# Substitutions in a minibinder against a Nannocystis DUF2505 protein

The target was a DUF2505 domain-containing protein from Nannocystis.

Target sequence: MKFTIRHPYAIEPEPFWREVFFDHDYNEKLYKKGLEFEAFDVVEETSPPDGRKTRKVRVTPKIDAPAAIRKVLGDSVSYVEEGRLEVAGPNAPKWIARVLPSKLADKTTIKAEMWLERTGPGQSDRVVEFEIEVKMFGVGGMVEKFLEKTMRESYQKAADYTNQWLRANGKASS

Starting binder sequence: MSRSTVFAIVLALLIILDAVQKALDNSDGISGDTRKRLKKLRAILIRIIREIMRDFLNRKDDDNQ

In silico complex, binder last:
Amino acid sequence: MKFTIRHPYAIEPEPFWREVFFDHDYNEKLYKKGLEFEAFDVVEETSPPDGRKTRKVRVTPKIDAPAAIRKVLGDSVSYVEEGRLEVAGPNAPKWIARVLPSKLADKTTIKAEMWLERTGPGQSDRVVEFEIEVKMFGVGGMVEKFLEKTMRESYQKAADYTNQWLRANGKASS
Amino acid sequence: MSRSTVFAIVLALLIILDAVQKALDNSDGISGDTRKRLKKLRAILIRIIREIMRDFLNRKDDDNQ
């Protein structure tokens, strides 16, 4: 399934990509404080001279579950996001990413493209286009909808926190 | 029930369903009776997963406010 999420950001596109998206303090606080995840780990990142930055992160959400359920889940439930910054073309700069869950990865495809659209002085819309496919007999379509609902809720929290972080760090336009 | 707990339960059931499906896909060395029982288990798991997810998906957004 494909869907789009859009939220206003109190920053213009250029300073966002230059100063915010790849900032380690921003990302640490976004995931741990804004989204209340257990862990956020940068596995790899590159910053080549042409601006085609790449990043691979491992994200560990908090799981509140009874012991029997935890035994079925096994080790920690996490996901890896791998992405690259596309610096030319429509909507550039555009972040091209895929999400690789720790469980059911062979059944799950999650792709995302993210960019900012200027909406006025000191203002933009953060746009994310998702493509999700879950290849599980009898349940795949419902799992896709479950993921969409969860992502819409998480991206709303992420947008709210991003604007708070921008203000607290002198990055927001007045 | 918290959203984190619902997520954990659904994920656990999906892991079990995947294991049942993989056992059915590897049909060599299992009896016809065992295959029938696994298909029945698969149908039960699908029904339970769909019921839990339908309840979650049908909640209005005001439940989150």

Nothing here was measured: all structures and effects on binding were computed predictions.

1. The binder was modified through Leu11Trp and Met53Lys, and its predicted affinity fell sharply. In helix 1, Leu11 had rested against the target's Leu73, Val77 and Lys103, whereas Trp reached Leu73 and Leu104. In helix 2, Met53 had covered the target's Met142, Val143 and Phe146, and Lys kept only Met142. Either the bulky ring or a charge on that hydrophobic patch could have been responsible. The starting design remained the reference.

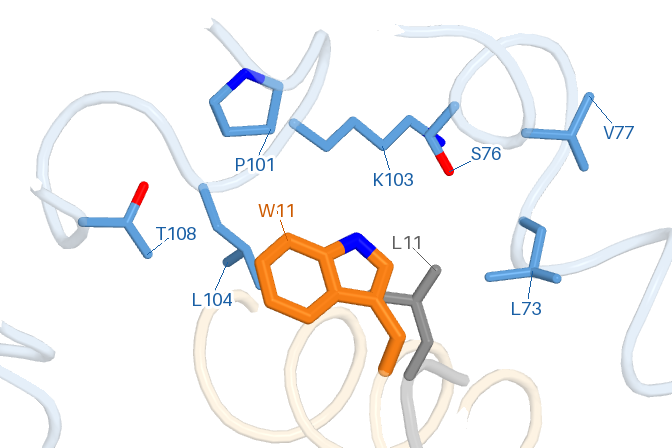
Leu11Trp near the target's Leu73, Val77, Lys103 and Leu104, with the old side chain gray, the new one orange and target residues blue. Dashes in these pictures mark polar contacts in a single prediction; a bond that most other predictions lack is treated as absent in the text.

2. In the Ile16Asn and Ile49Arg variant, the binder's modelled hold was much weaker. The small, polar Asn in helix 1 lost isoleucine's contact with the target's Val72, while Arg in helix 2 still met the target's Val139. The binder also moved, breaking the salt bridge from its Arg3 to the target's Glu153. Neither substitution could be blamed alone, and neither was kept.

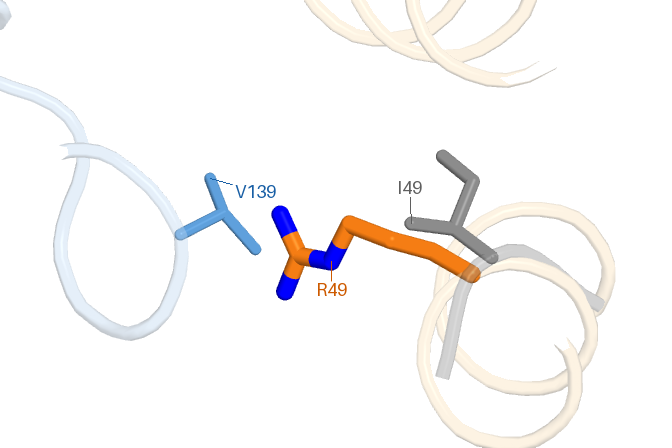
Ile49Arg beside the target's Val139, with the old binder laid onto the new pose.

3. Arg50Gln and Asp61Asn in the binder left predicted binding about as it was. Like Arg, Gln in helix 2 hydrogen-bonded to the backbone of the target's Gly138 and lay against Met142, suggesting that the positive charge was unnecessary. In the binder's tail, Asp61 had only grazed the target's Lys149, and Asn found no lasting partner. The reference stood.

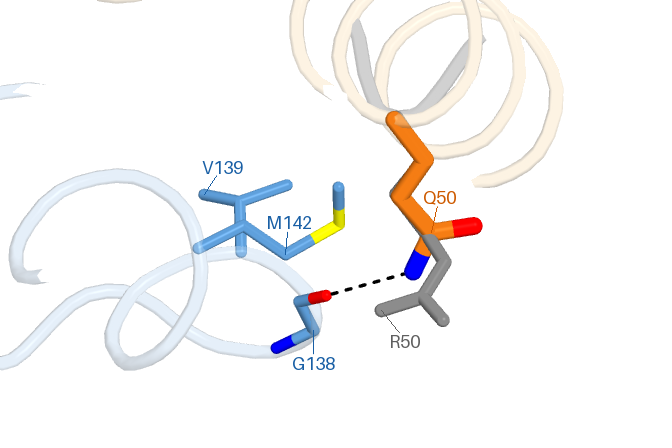
Arg50Gln with the target's Gly138, Val139 and Met142.

4. With Asp18Gly and Met53Arg, the binder was expected to bind far less avidly. Asp18 in helix 1 had touched the target's Leu104 and formed a salt bridge with Lys107. Gly offered no side chain and tends to destabilize helices. Arg at position 53 reached the target's Met142 and Phe146 but, like Lys earlier, missed Val143. The binder adopted a different pose, and the variant was dropped.

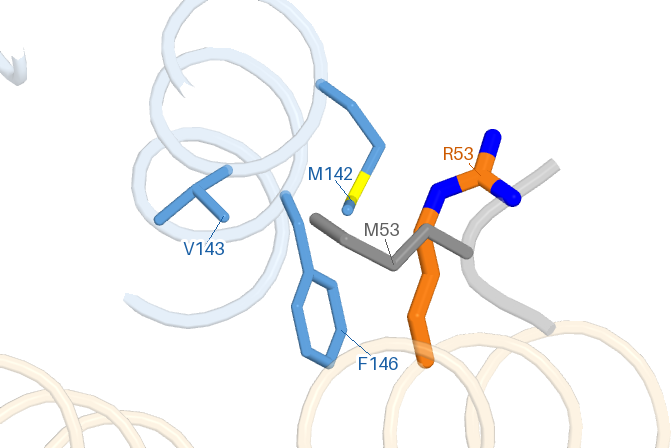
Met53Arg with the target's Met142, Val143 and Phe146.

5. Ala12Gly and Ile15Leu altered helix 1, and computed affinity held roughly steady. Gly gave up alanine's close fit against the target's Ile69 and Val72. Leu kept isoleucine's contacts with the target's Leu73 and Lys103 and added Val72 and Leu104. A gain may have offset a loss, or both changes may have mattered little. Neither was carried forward.

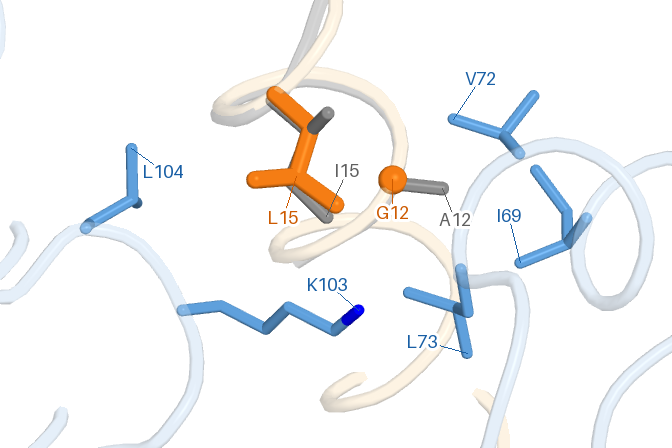
Ile15Leu and Ala12Gly with the target's Ile69, Val72, Leu73, Lys103 and Leu104.

6. In the Met53Trp and Arg59Glu variant, the predicted hold was weaker. Trp met the target's Met142 and Phe146 but lost Val143, so hydrophobicity alone seemed insufficient and shape probably mattered too. In the binder's tail, Glu lost arginine's faint contact with the target's Lys149, which may also have contributed. The reference was retained.

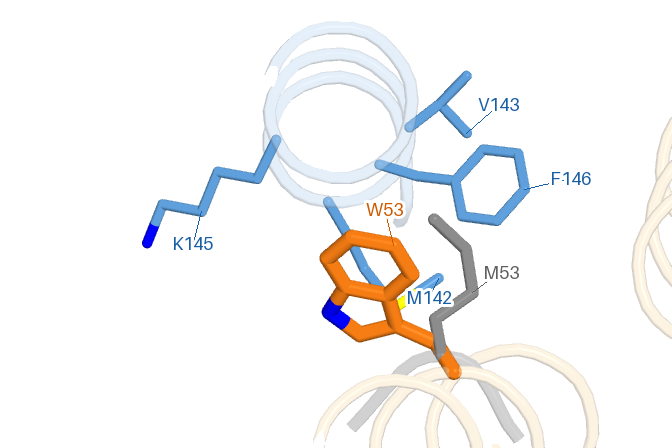
Met53Trp with the target's Met142, Val143, Lys145 and Phe146.

7. Ala12Ser and Lys22Gln, both in helix 1, had little effect on modelled binding. Ser only brushed the target's Leu73, and the binder's nearby Ile9, Ile15 and Ile16 lost hydrophobic contacts. Gln removed the salt bridge between Lys22 and the target's Asp106. The contacts did not explain why these losses cost so little, and the reference stayed.

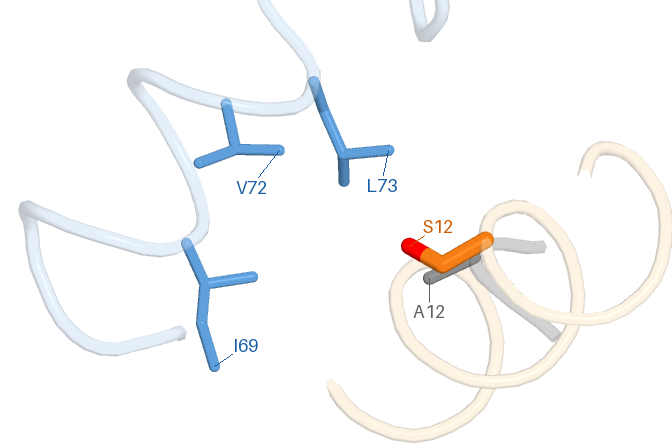
Ala12Ser with the target's Ile69, Val72 and Leu73.

8. With Ala8Met and Lys22Pro, the binder was predicted to bind much as before. Ala8 in helix 1 had scarcely reached the target, whereas the longer Met settled against the target's Pro61, Ile63 and Leu73. Meanwhile, the binder's Phe7 lost the target's Ile63, and Ser4 lost its hydrogen bond to the target's Asp64 backbone. Pro removed the salt bridge to the target's Asp106, which again looked dispensable. Neither substitution was adopted.

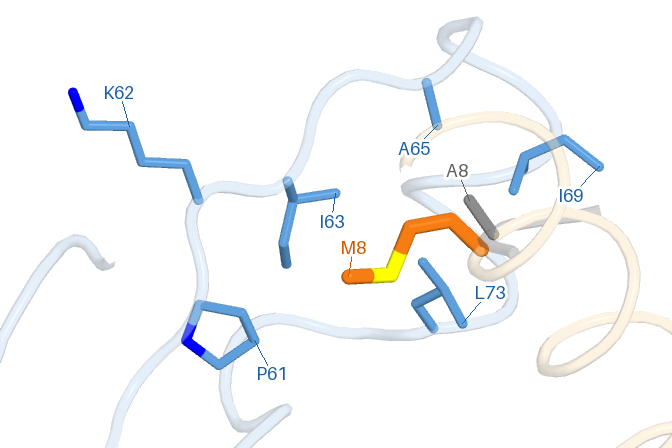
Ala8Met with the target's Pro61, Ile63, Ala65, Ile69 and Leu73.

9. The binder received Phe7Glu and Arg50Glu, and its computed affinity hardly moved. At position 7 in helix 1, Glu lost the target's Ile63 but stayed against Phe146 and hydrogen-bonded to Thr150, perhaps compensating for the missing ring. At position 50, Glu kept the target's Met142 without the bond to Gly138, suggesting that this bond was optional. The reference was unchanged.

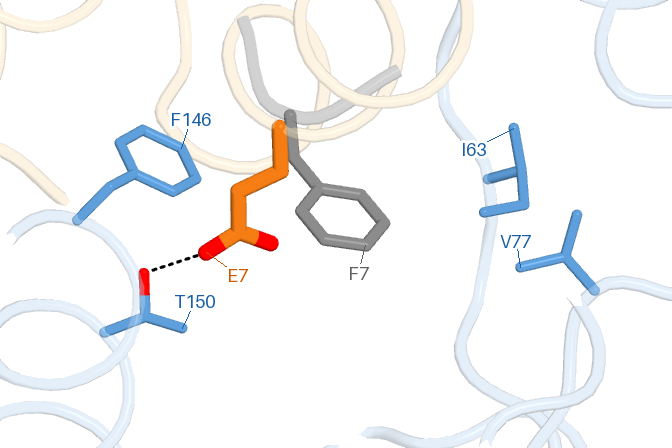
Phe7Glu with the target's Ile63, Val77, Phe146 and Thr150.

10. In the Arg3Glu and Arg42Leu variant, the modelled hold was essentially unchanged. Near the start of helix 1, Glu replaced a salt bridge to the target's Glu153 with a potentially repulsive pairing. Exposed charges are screened by water, which may explain the tolerance. Neither Arg nor Leu at position 42 in helix 2 engaged the target consistently. The variant was set aside.

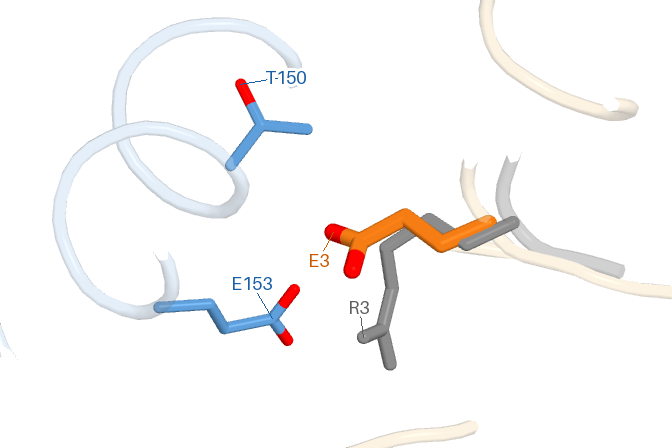
Arg3Glu with the target's Thr150 and Glu153.

11. Ile49Glu and Asp61Phe in the binder strengthened predicted binding. Glu loosened isoleucine's contact with the target's Val139, and Phe in the tail only skimmed the target's Glu153, where Asp had skimmed Lys149. Elsewhere, the binder's Val10 and Ala12 gained the target's Phe146 and Leu73, respectively, while its Phe7 lost Ile63. These contacts offered no clear explanation, and neither substitution could be credited alone. This variant became the reference.

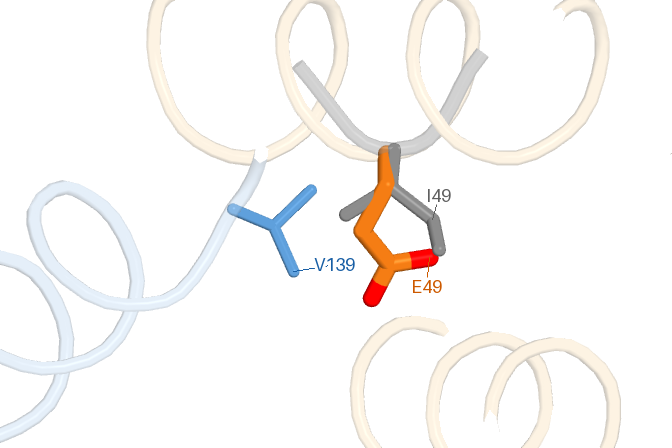
Ile49Glu beside the target's Val139.

12. With Phe7Glu and Leu57Gln, the binder was expected to bind far less avidly than the new reference. Glu again hydrogen-bonded to the target's Thr150. Late in helix 2, Gln stayed against the target's Lys145 and Lys149 but traded a hydrogen bond from its own backbone to Lys149 for one to the backbone of Lys145. The binder's Leu11 and Ile15 also lost contacts. The earlier tolerance of Phe7Glu cast suspicion on Leu57Gln, since leucine suits the nonpolar stems of lysines, although the background had changed. Both were discarded.

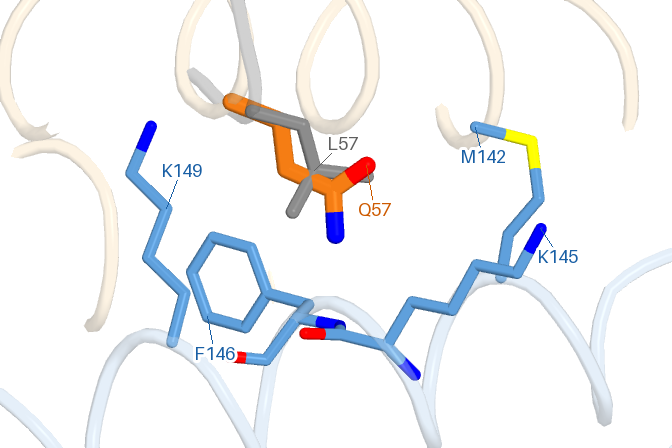
Leu57Gln with the target's Met142, Lys145, Phe146 and Lys149.

13. Val10Thr and Asp18Tyr modified helix 1, and predicted affinity dropped steeply. Thr kept valine's contact with the target's Phe146 but brought a hydroxyl to a nonpolar site. Tyr spread across the target's Leu104, Asp106, Lys107 and Met136 and hydrogen-bonded to Asp106, yet sacrificed the salt bridge to Lys107. That charge pair may have mattered more than the added surface, though neither substitution was tested alone. The reference stood.

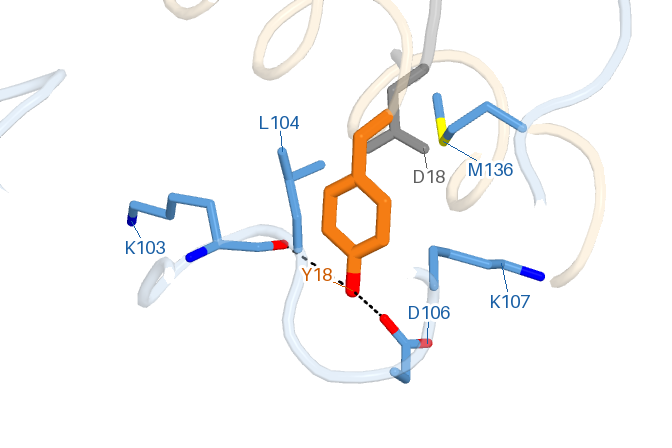
Asp18Tyr with the target's Lys103, Leu104, Asp106, Lys107 and Met136.

14. In the Phe7Ile and Phe56Leu variant, the computed hold was weaker. Ile kept the target's Phe146 and added Thr150. In helix 2, Leu also kept Phe146 but lost both the side-chain contact and the backbone hydrogen bond that Phe56 had made with the target's Lys149. The binder's Met53 slipped off Phe146 too, suggesting that one or both rings had supported this cluster. The variant was not kept.

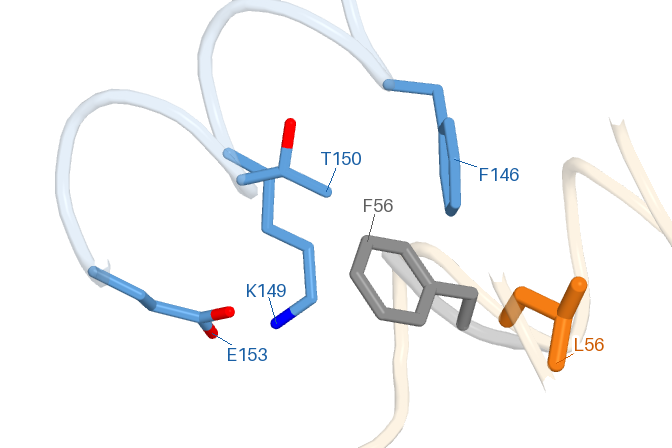
Phe56Leu with the target's Phe146, Lys149, Thr150 and Glu153.

15. Met53Ile and Lys60Pro in the binder strengthened modelled binding. Unlike Lys, Arg and Trp, Ile preserved methionine's contacts with the target's Met142, Val143 and Phe146. In the tail, Pro lightly touched the target's Lys149 and Glu153, where Lys had made no lasting contact, and the binder's Phe61 settled against Arg152 and Glu153. Proline's rigidity may have positioned that ring, though the two substitutions were not separated. The binder's Lys22 lost its salt bridge, while Asp18 lay closer against the target's Lys107. This variant became the reference.

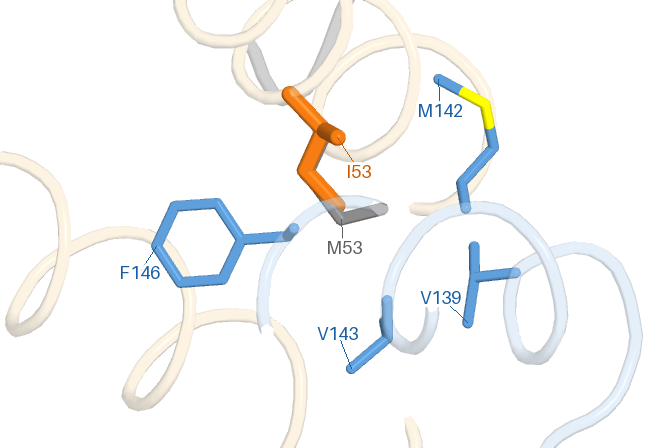
Met53Ile with the target's Val139, Met142, Val143 and Phe146.

16. With Arg50Val and Phe61Trp, the binder was predicted to bind about as avidly as the reference. Val kept the target's Met142 without bonding to Gly138, as Glu had. Trp lay against the target's Arg152 and Glu153 but lost phenylalanine's contact with Gln156, so the larger ring offered no evident advantage. Neither was carried forward.

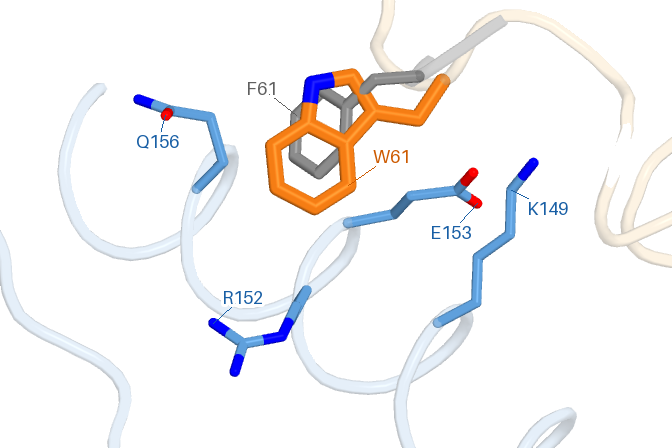
Phe61Trp with the target's Lys149, Arg152, Glu153 and Gln156.

The best design overall was variant 15, carrying Ile49Glu, Met53Ile, Lys60Pro and Asp61Phe. It was predicted to bind better than the starting design, with a confidently modelled interface.

Final binder sequence: MSRSTVFAIVLALLIILDAVQKALDNSDGISGDTRKRLKKLRAILIRIEREIIRDFLNRPFDDNQ

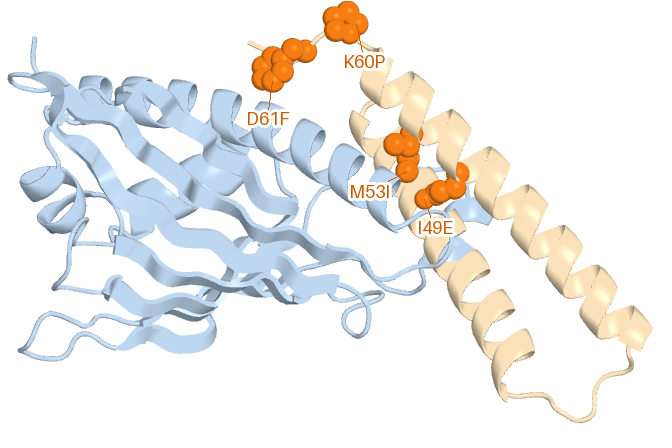
The whole final complex, with the target pale blue, the binder pale orange and side chains that differ from the start as orange spheres.

The predictions favored a largely hydrophobic interface, although the paired substitutions left each positional preference an inference. In binder helix 1, Leu11, Leu14 and Ile15 covered the target's surface around Leu73, Val77, Leu104 and Met136, while Phe7 and Val10 met Phe146. In helix 2, position 53 suited a medium-sized hydrophobic side chain, Ile or Met, that reached the target's Met142, Val143 and Phe146 together. Aromatic Phe56 and aliphatic Leu57 suited the stretch from the target's Lys145 to Lys149.

Among the binder's charges, Asp18 opposite the target's Lys107 seemed most worth keeping, whereas those at positions 3, 22 and 50 were replaceable. The favored design also had Glu at 49, and Pro at 60 followed by an aromatic residue against the target's Arg152 and Glu153. The predictions argued against charged or very bulky residues at binder position 53 and against losing the acid at 18. More tentatively, they disfavored Trp at 11, Leu at 56, polar residues at 10, 16 and 57, and Arg at 49.